The target is the acyl carrier protein of the Act minimal polyketide synthase from actinomycetes: MTDQSPTTTRPAEPGDATGVVPGQQTGSPDGQMALDDIRRLLTACAGADGNAALAGDIMDTDFGDLGYDSLALMEMAARIEQERGVKIPDEVITELRTPRAVLETVNGGVVA

The starting design is a 90-residue minibinder: PPPTEDELREEFVRWVSRRSFEEILESMRRVFEAAGASPEKYEEFARRVEKHYARGGGRIAPMTVFLAAKLVMGPSFMEFLRAFERRFAQ

Here is the predicted structure of the unmutated complex.
Amino acid sequence: MTDQSPTTTRPAEPGDATGVVPGQQTGSPDGQMALDDIRRLLTACAGADGNAALAGDIMDTDFGDLGYDSLALMEMAARIEQERGVKIPDEVITELRTPRAVLETVNGGVVA
Amino acid sequence: PPPTEDELREEFVRWVSRRSFEEILESMRRVFEAAGASPEKYEEFARRVEKHYARGGGRIAPMTVFLAAKLVMGPSFMEFLRAFERRFAQ
Repeated sequence: MTDQSPTTTRPAEPGDATGVVPGQQTGSPDGQMALDDIRRLLTACAGADGNAALAGDIMDTDFGDLGYDSLALMEMAARIEQERGVKIPDEVITELRTPRAVLETVNGGVVA
Repeated sequence: PPPTEDELREEFVRWVSRRSFEEILESMRRVFEAAGASPEKYEEFARRVEKHYARGGGRIAPMTVFLAAKLVMGPSFMEFLRAFERRFAQ
């Protein structure tokens, strides 16, 4: 009779270990910028405490509809350069109308 | 050697951080004039920074003032920075 080999493997949560490590929300090792980075940057740049719209599904929402003008976008671009070393020219950032467009620009290359 | 844009940015931001909003607007009007900018460029600069100042509850980051001038002056921004340097950093 085969004994009861202890096949009990205490799962240490291996399936969900890929992903965000606490405290590394902006410095992903592969350099991929995410929507939460845009939320953080817009909150920091505009002083728009309590802009509840940022918590919503904003990936394809026009920045102007969220209350952010070209100057706010330039502030965001300056912080992206500071944090990630990706330079977005001012004439480019002011034409990126949605968070998706910004993410594609930063994650797909240096200059759009 | 002539200062870089980054060095002038640091001077500009420091200068702005020590001034009231009214002083910033009056001084920037004179820098725009000294840089040869049209009155319309100063007016657009002022509208943009006033909007951000009001939205910030009566505060504006010095970097935002720098970026507003950069946005408005476009290709002539280095002339703006040199005019600022001549007037306030010398």

The site on the target is mostly helical, with nonpolar Leu71, Ala72 and Met74 lying among acidic Asp69, Glu75 and Asp90. The binder faces it with helices 3 and 4. Both chains have a leucine at position 71. All structures and binding effects described here come from computation, and none has been measured. Each trial alters the working design, meaning the best one so far.

Trial 1. What do p.Lys51His and p.His52Phe do together in binder helix 3? Lys51 grazes target Asp69, while His52 rests against target Leu71 and Ala72.

Result: The variant ranks lower than the starting design and is dropped. It has no reliable modelled position on the target, and the effects of the two substitutions cannot be separated.

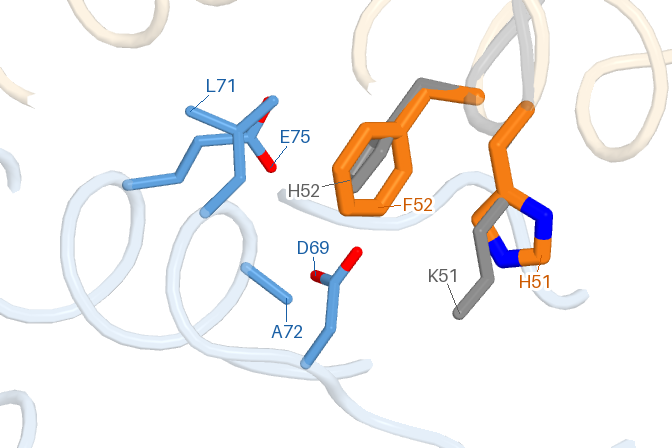
Substitutions p.Lys51His and p.His52Phe are overlaid on the earlier pose near target Asp69, Leu71, Ala72 and Glu75, with old side chains gray, new ones orange and target residues blue. In every panel, a dashed line is a polar contact in that particular model; the description keeps to bonds found in a majority of the models.

Trial 2. How does p.His52Arg fare, replacing that same histidine beside target Leu71 and Ala72?

Result: It ranks far higher and becomes the working design. Arg52 still meets target Leu71 and forms salt bridges with target Asp69 and Glu75, although binder Thr64 loses contact with target Leu71. A long, positively charged side chain probably suits this spot because it can lie along the leucine and reach the acids.

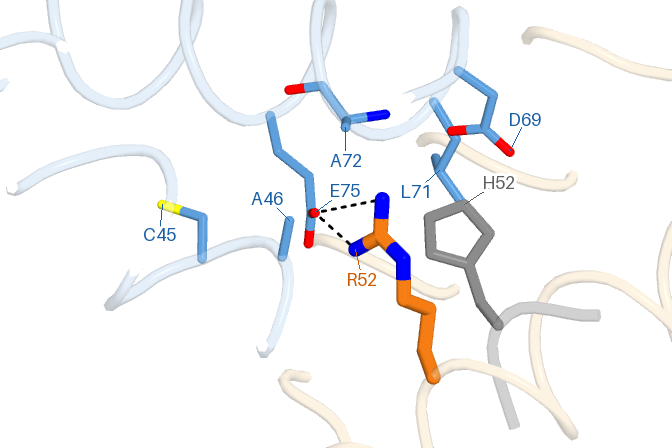
Substitution p.His52Arg is shown with target Cys45, Ala46, Asp69, Leu71, Ala72 and Glu75.

Trial 3. What follows from p.Leu67Tyr with p.Lys70Ile in binder helix 4? Leu67 lies against target Met74 and Glu75. Lys70 touches target Met74 and forms a salt bridge with target Asp90.

Result: The pair is computed to be strongly unfavorable and is discarded. No dependable bound arrangement emerges. Added bulk, lost charge or both could be responsible.

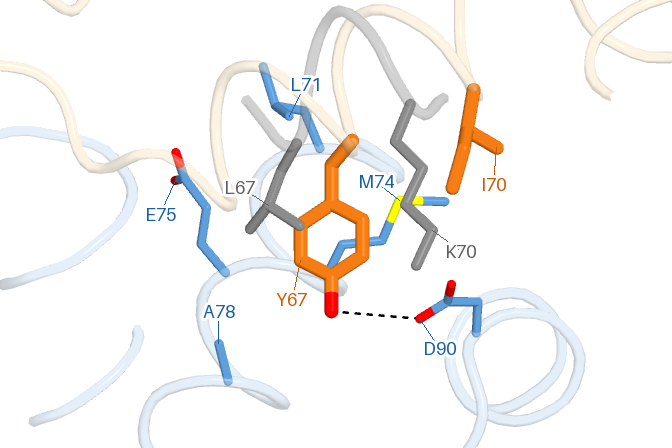
Substitutions p.Leu67Tyr and p.Lys70Ile appear with target Leu71, Met74, Glu75, Ala78 and Asp90.

Trial 4. What does p.Ala68Leu do in helix 4, where the alanine's methyl group meets target Leu71?

Result: It is expected to hurt badly, so alanine stays. Leu68 still touches target Leu71, but binder Arg52 loses its bridge to target Asp69, and binder Thr64 no longer packs against target Glu75. The larger side chain may push neighboring contacts apart.

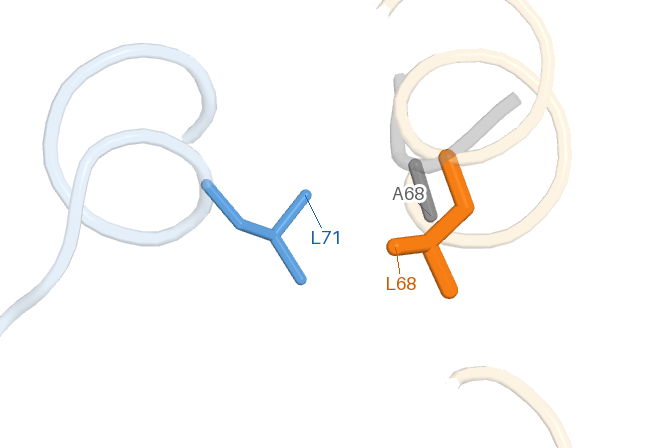
Substitution p.Ala68Leu is drawn beside target Leu71.

Trial 5. How does p.Thr64Lys compare? This helix 4 threonine sits against target Glu75 and hydrogen-bonds to it.

Result: The variant ranks far lower, and Thr64 is retained. Its placement on the target is uncertain. Although lysine complements glutamate in charge, it may be too long for a space that fits threonine.

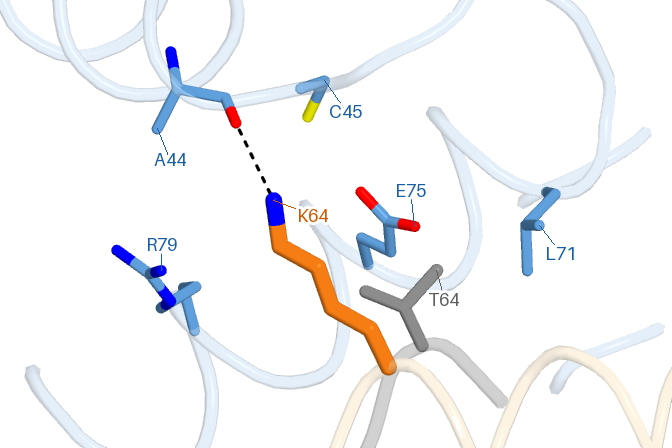
Substitution p.Thr64Lys is shown with target Ala44, Cys45, Leu71, Glu75 and Arg79.

Trial 6. What happens with p.Lys70Met, at the lysine that touches target Met74 and pairs with target Asp90?

Result: The variant is expected to be a much weaker binder and is set aside. Met70 touches both target residues but cannot form a salt bridge. Since methionine is also long and flexible, the missing charge is the likely cause.

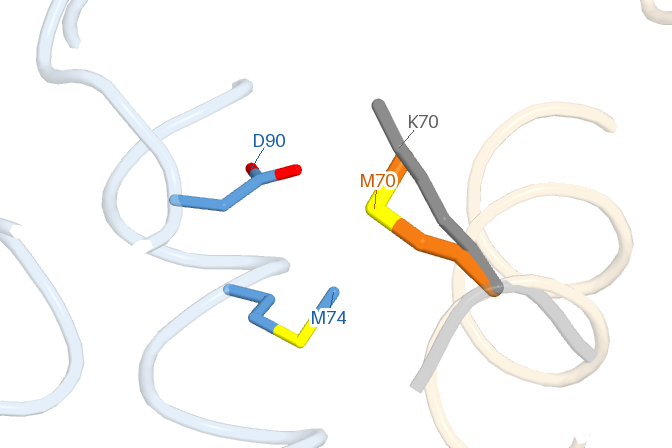
Substitution p.Lys70Met appears with target Met74 and Asp90.

Trial 7. What about p.Lys70Tyr, which puts an aromatic ring where lysine meets target Met74 and Asp90?

Result: It ranks far lower and is not kept. The new contacts cannot be assigned reliably, but a neutral ring would be unable to reproduce lysine's charge pairing.

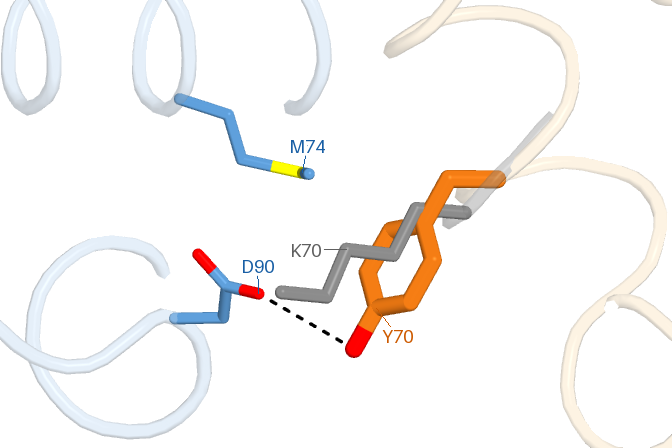
Substitution p.Lys70Tyr is drawn with target Met74 and Asp90.

Trial 8. What does p.Leu67Tyr do alone, at the leucine lying against target Met74 and Glu75?

Result: It is computed to be unfavorable, so leucine remains. Tyr67 keeps target Glu75 and reaches target Ala78, but loses target Met74. Leucine's nonpolar fit against the methionine seems to be worth more than the new contact.

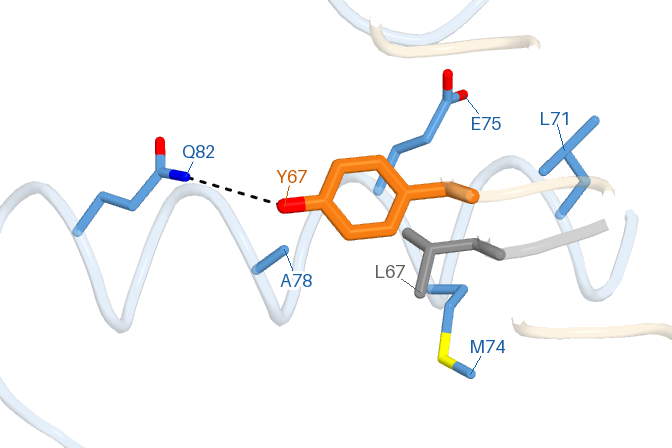
Substitution p.Leu67Tyr is shown with target Leu71, Met74, Glu75, Ala78 and Gln82.

Trial 9. How does the design respond to p.Arg48Leu in helix 3, where arginine forms a salt bridge with target Asp69?

Result: Its rank is essentially unchanged, and the working design keeps Arg48. Leu48 only brushes target Asp69 and Leu71. This bridge appears dispensable, perhaps because binder Arg52 also pairs with target Asp69.

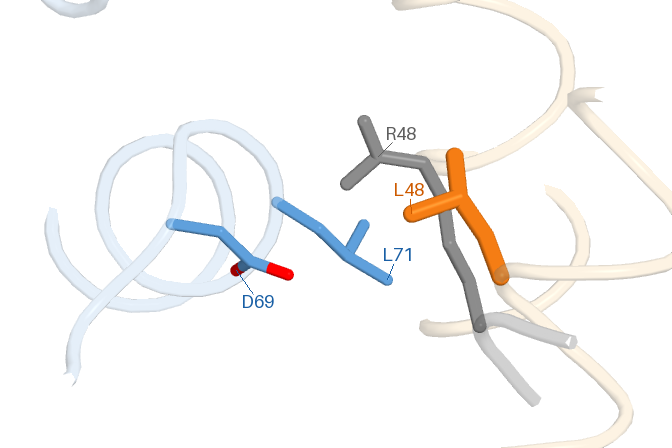
Substitution p.Arg48Leu appears with target Asp69 and Leu71.

Trial 10. What is the effect of p.Ala68Phe, at the alanine facing target Leu71?

Result: It is expected to hurt severely and is rejected. The variant cannot be placed with confidence. As with leucine here, the likely problem is too little room.

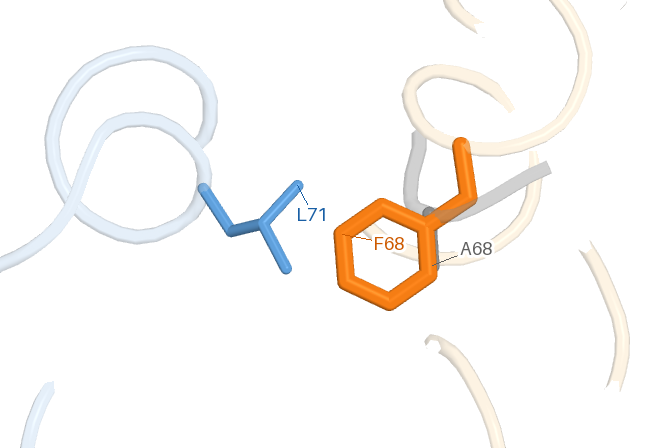
Substitution p.Ala68Phe is drawn beside target Leu71.

Trial 11. How does p.Lys70His compare with the lysine that contacts target Met74 and bridges to target Asp90?

Result: Histidine ranks far lower, so lysine stays. His70 touches both target residues and even hydrogen-bonds to Asp90. Histidine is mostly uncharged at neutral pH, which suggests that a hydrogen bond cannot stand in for this salt bridge.

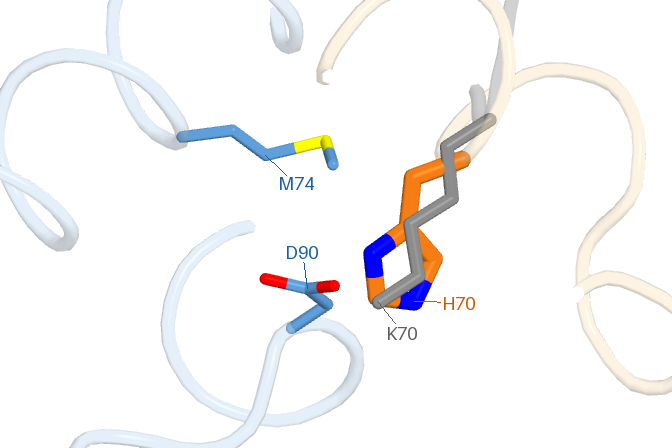
Substitution p.Lys70His is shown with target Met74 and Asp90.

Trial 12. What comes of combining p.Arg52Pro and p.Lys70Ala? Arg52 lies on target Leu71 and bridges to target Asp69 and Glu75, while Lys70 engages target Met74 and Asp90.

Result: A much weaker binder is expected, and neither substitution is kept. No trustworthy complex is predicted. Two positive charges disappear and proline may disrupt helix 3, but the share of each is unknown.

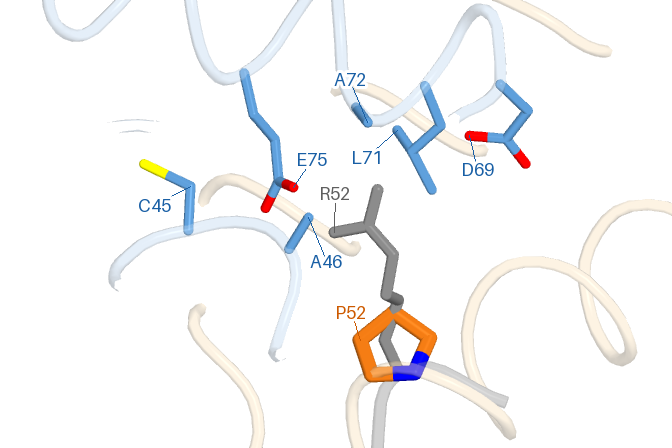
Substitution p.Arg52Pro is overlaid on the earlier pose near target Cys45, Ala46, Asp69, Leu71, Ala72 and Glu75.

Trial 13. What comes of combining p.Val13Leu and p.Arg48Tyr? Val13, in binder helix 1, has no consistent target contact, while Arg48 pairs with target Asp69.

Result: The pair is expected to help, and both substitutions enter the working design. Tyr48 lies against target Asp69 and Leu71, while Leu13 makes no lasting contact. Binder Lys51 gains a bridge to target Asp69 as binder Arg52 loses its own, and binder Thr64 regains target Leu71. The ring may cover this surface better than arginine or leucine, though Leu13 could contribute through the binder's fold.

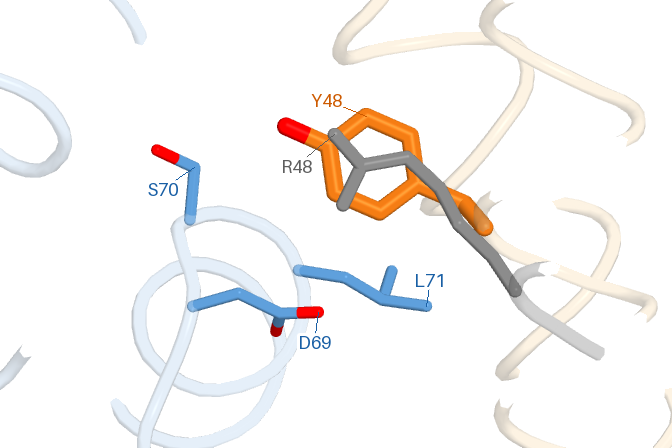
Substitution p.Arg48Tyr appears with target Asp69, Ser70 and Leu71.

Trial 14. What does p.Phe88Tyr do in binder helix 5, where phenylalanine has no regular contact with the target?

Result: The variant ranks about level with the working design and is not adopted. Tyr88 likewise stays clear of the target. Binder Lys51 loses its bridge to target Asp69, a shift that contacts at position 88 do not explain.

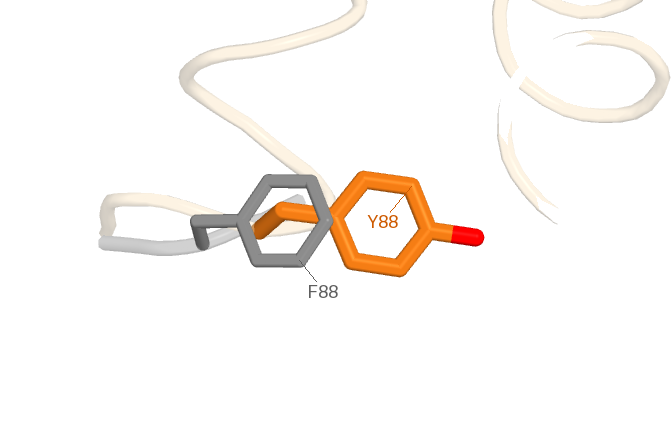
Substitution p.Phe88Tyr is shown, with no target residue near enough to draw.

Trial 15. How do p.Lys51Gln and p.Arg52Trp fare together? Lys51 pairs with target Asp69, and Arg52 rests on target Leu71 while bridging to target Glu75.

Result: They are computed to be highly unfavorable and are dropped. The bound geometry is uncertain. Removing both charges opposite the target's acids is a plausible cause, as is tryptophan's bulk.

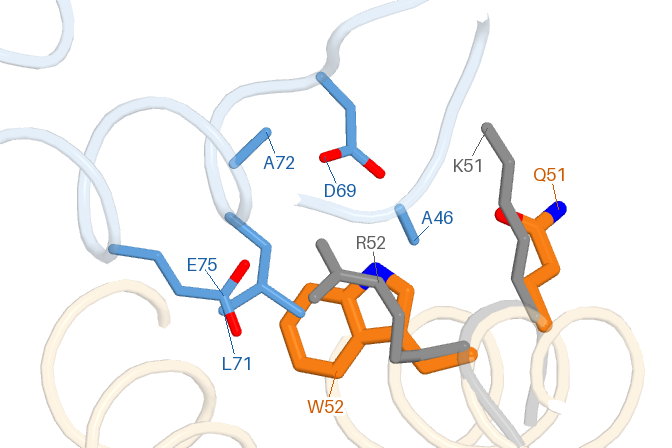
Substitutions p.Lys51Gln and p.Arg52Trp are overlaid on the earlier pose near target Ala46, Asp69, Leu71, Ala72 and Glu75.

Trial 16. What happens when p.Lys51Gln accompanies p.Leu71Glu? Lys51 bridges to target Asp69, and the binder's Leu71, in helix 4, nestles against target Ser70, Leu71 and Met74.

Result: The variant ranks far lower, leaving the working design unchanged. It has no well-defined placement. Glutamate probably fits poorly against a nonpolar patch flanked by acids, but its effect is not separated from that of Gln51.

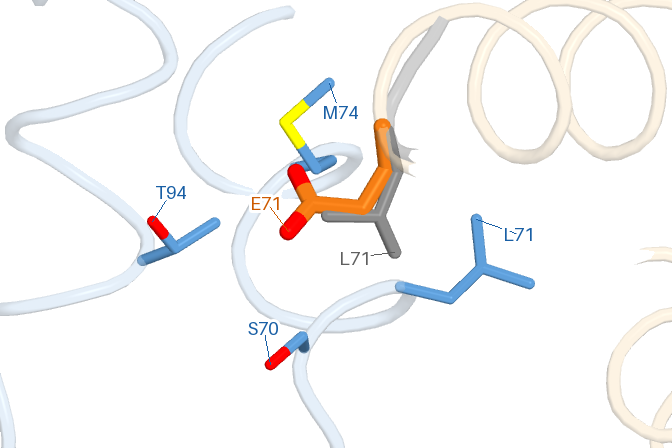
Substitution p.Leu71Glu is overlaid on the earlier pose near target Ser70, Leu71, Met74 and Thr94.

The best design overall carries p.Val13Leu, p.Arg48Tyr and p.His52Arg: PPPTEDELREEFLRWVSRRSFEEILESMRRVFEAAGASPEKYEEFARYVEKRYARGGGRIAPMTVFLAAKLVMGPSFMEFLRAFERRFAQ

It ranks far higher than the starting design, and its interface is predicted with confidence.

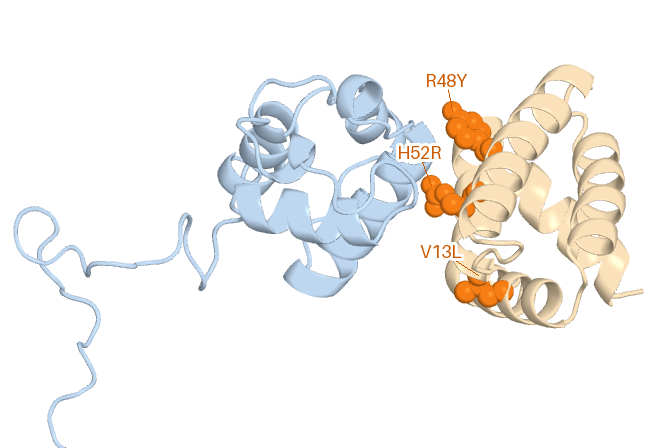
The whole final complex shows the target in pale blue and the binder in pale orange, with side chains that differ from the start as orange spheres.

Against this target, the predictions favor a binder that covers target Leu71 and Met74 and offers positive charges to the surrounding acids. On binder helix 3, they favor arginine at 52, reaching target Glu75, and tyrosine at 48, against target Asp69 and Leu71, although the tyrosine is tested only alongside Leu13. Binder Lys51 pairs with target Asp69, but no single bridge to that acid appears essential.

On binder helix 4, they favor a short hydrogen-bonding threonine at 64, a small alanine at 68, leucines at 67 and 71 against target Met74, and a charged lysine at 70 for target Asp90. They argue against lysine at 64, tyrosine at 67, bulk at 68 and neutral replacements at 70. With less certainty, because the evidence comes from paired substitutions, they also argue against proline or large hydrophobic rings at 52 and an acid at binder position 71.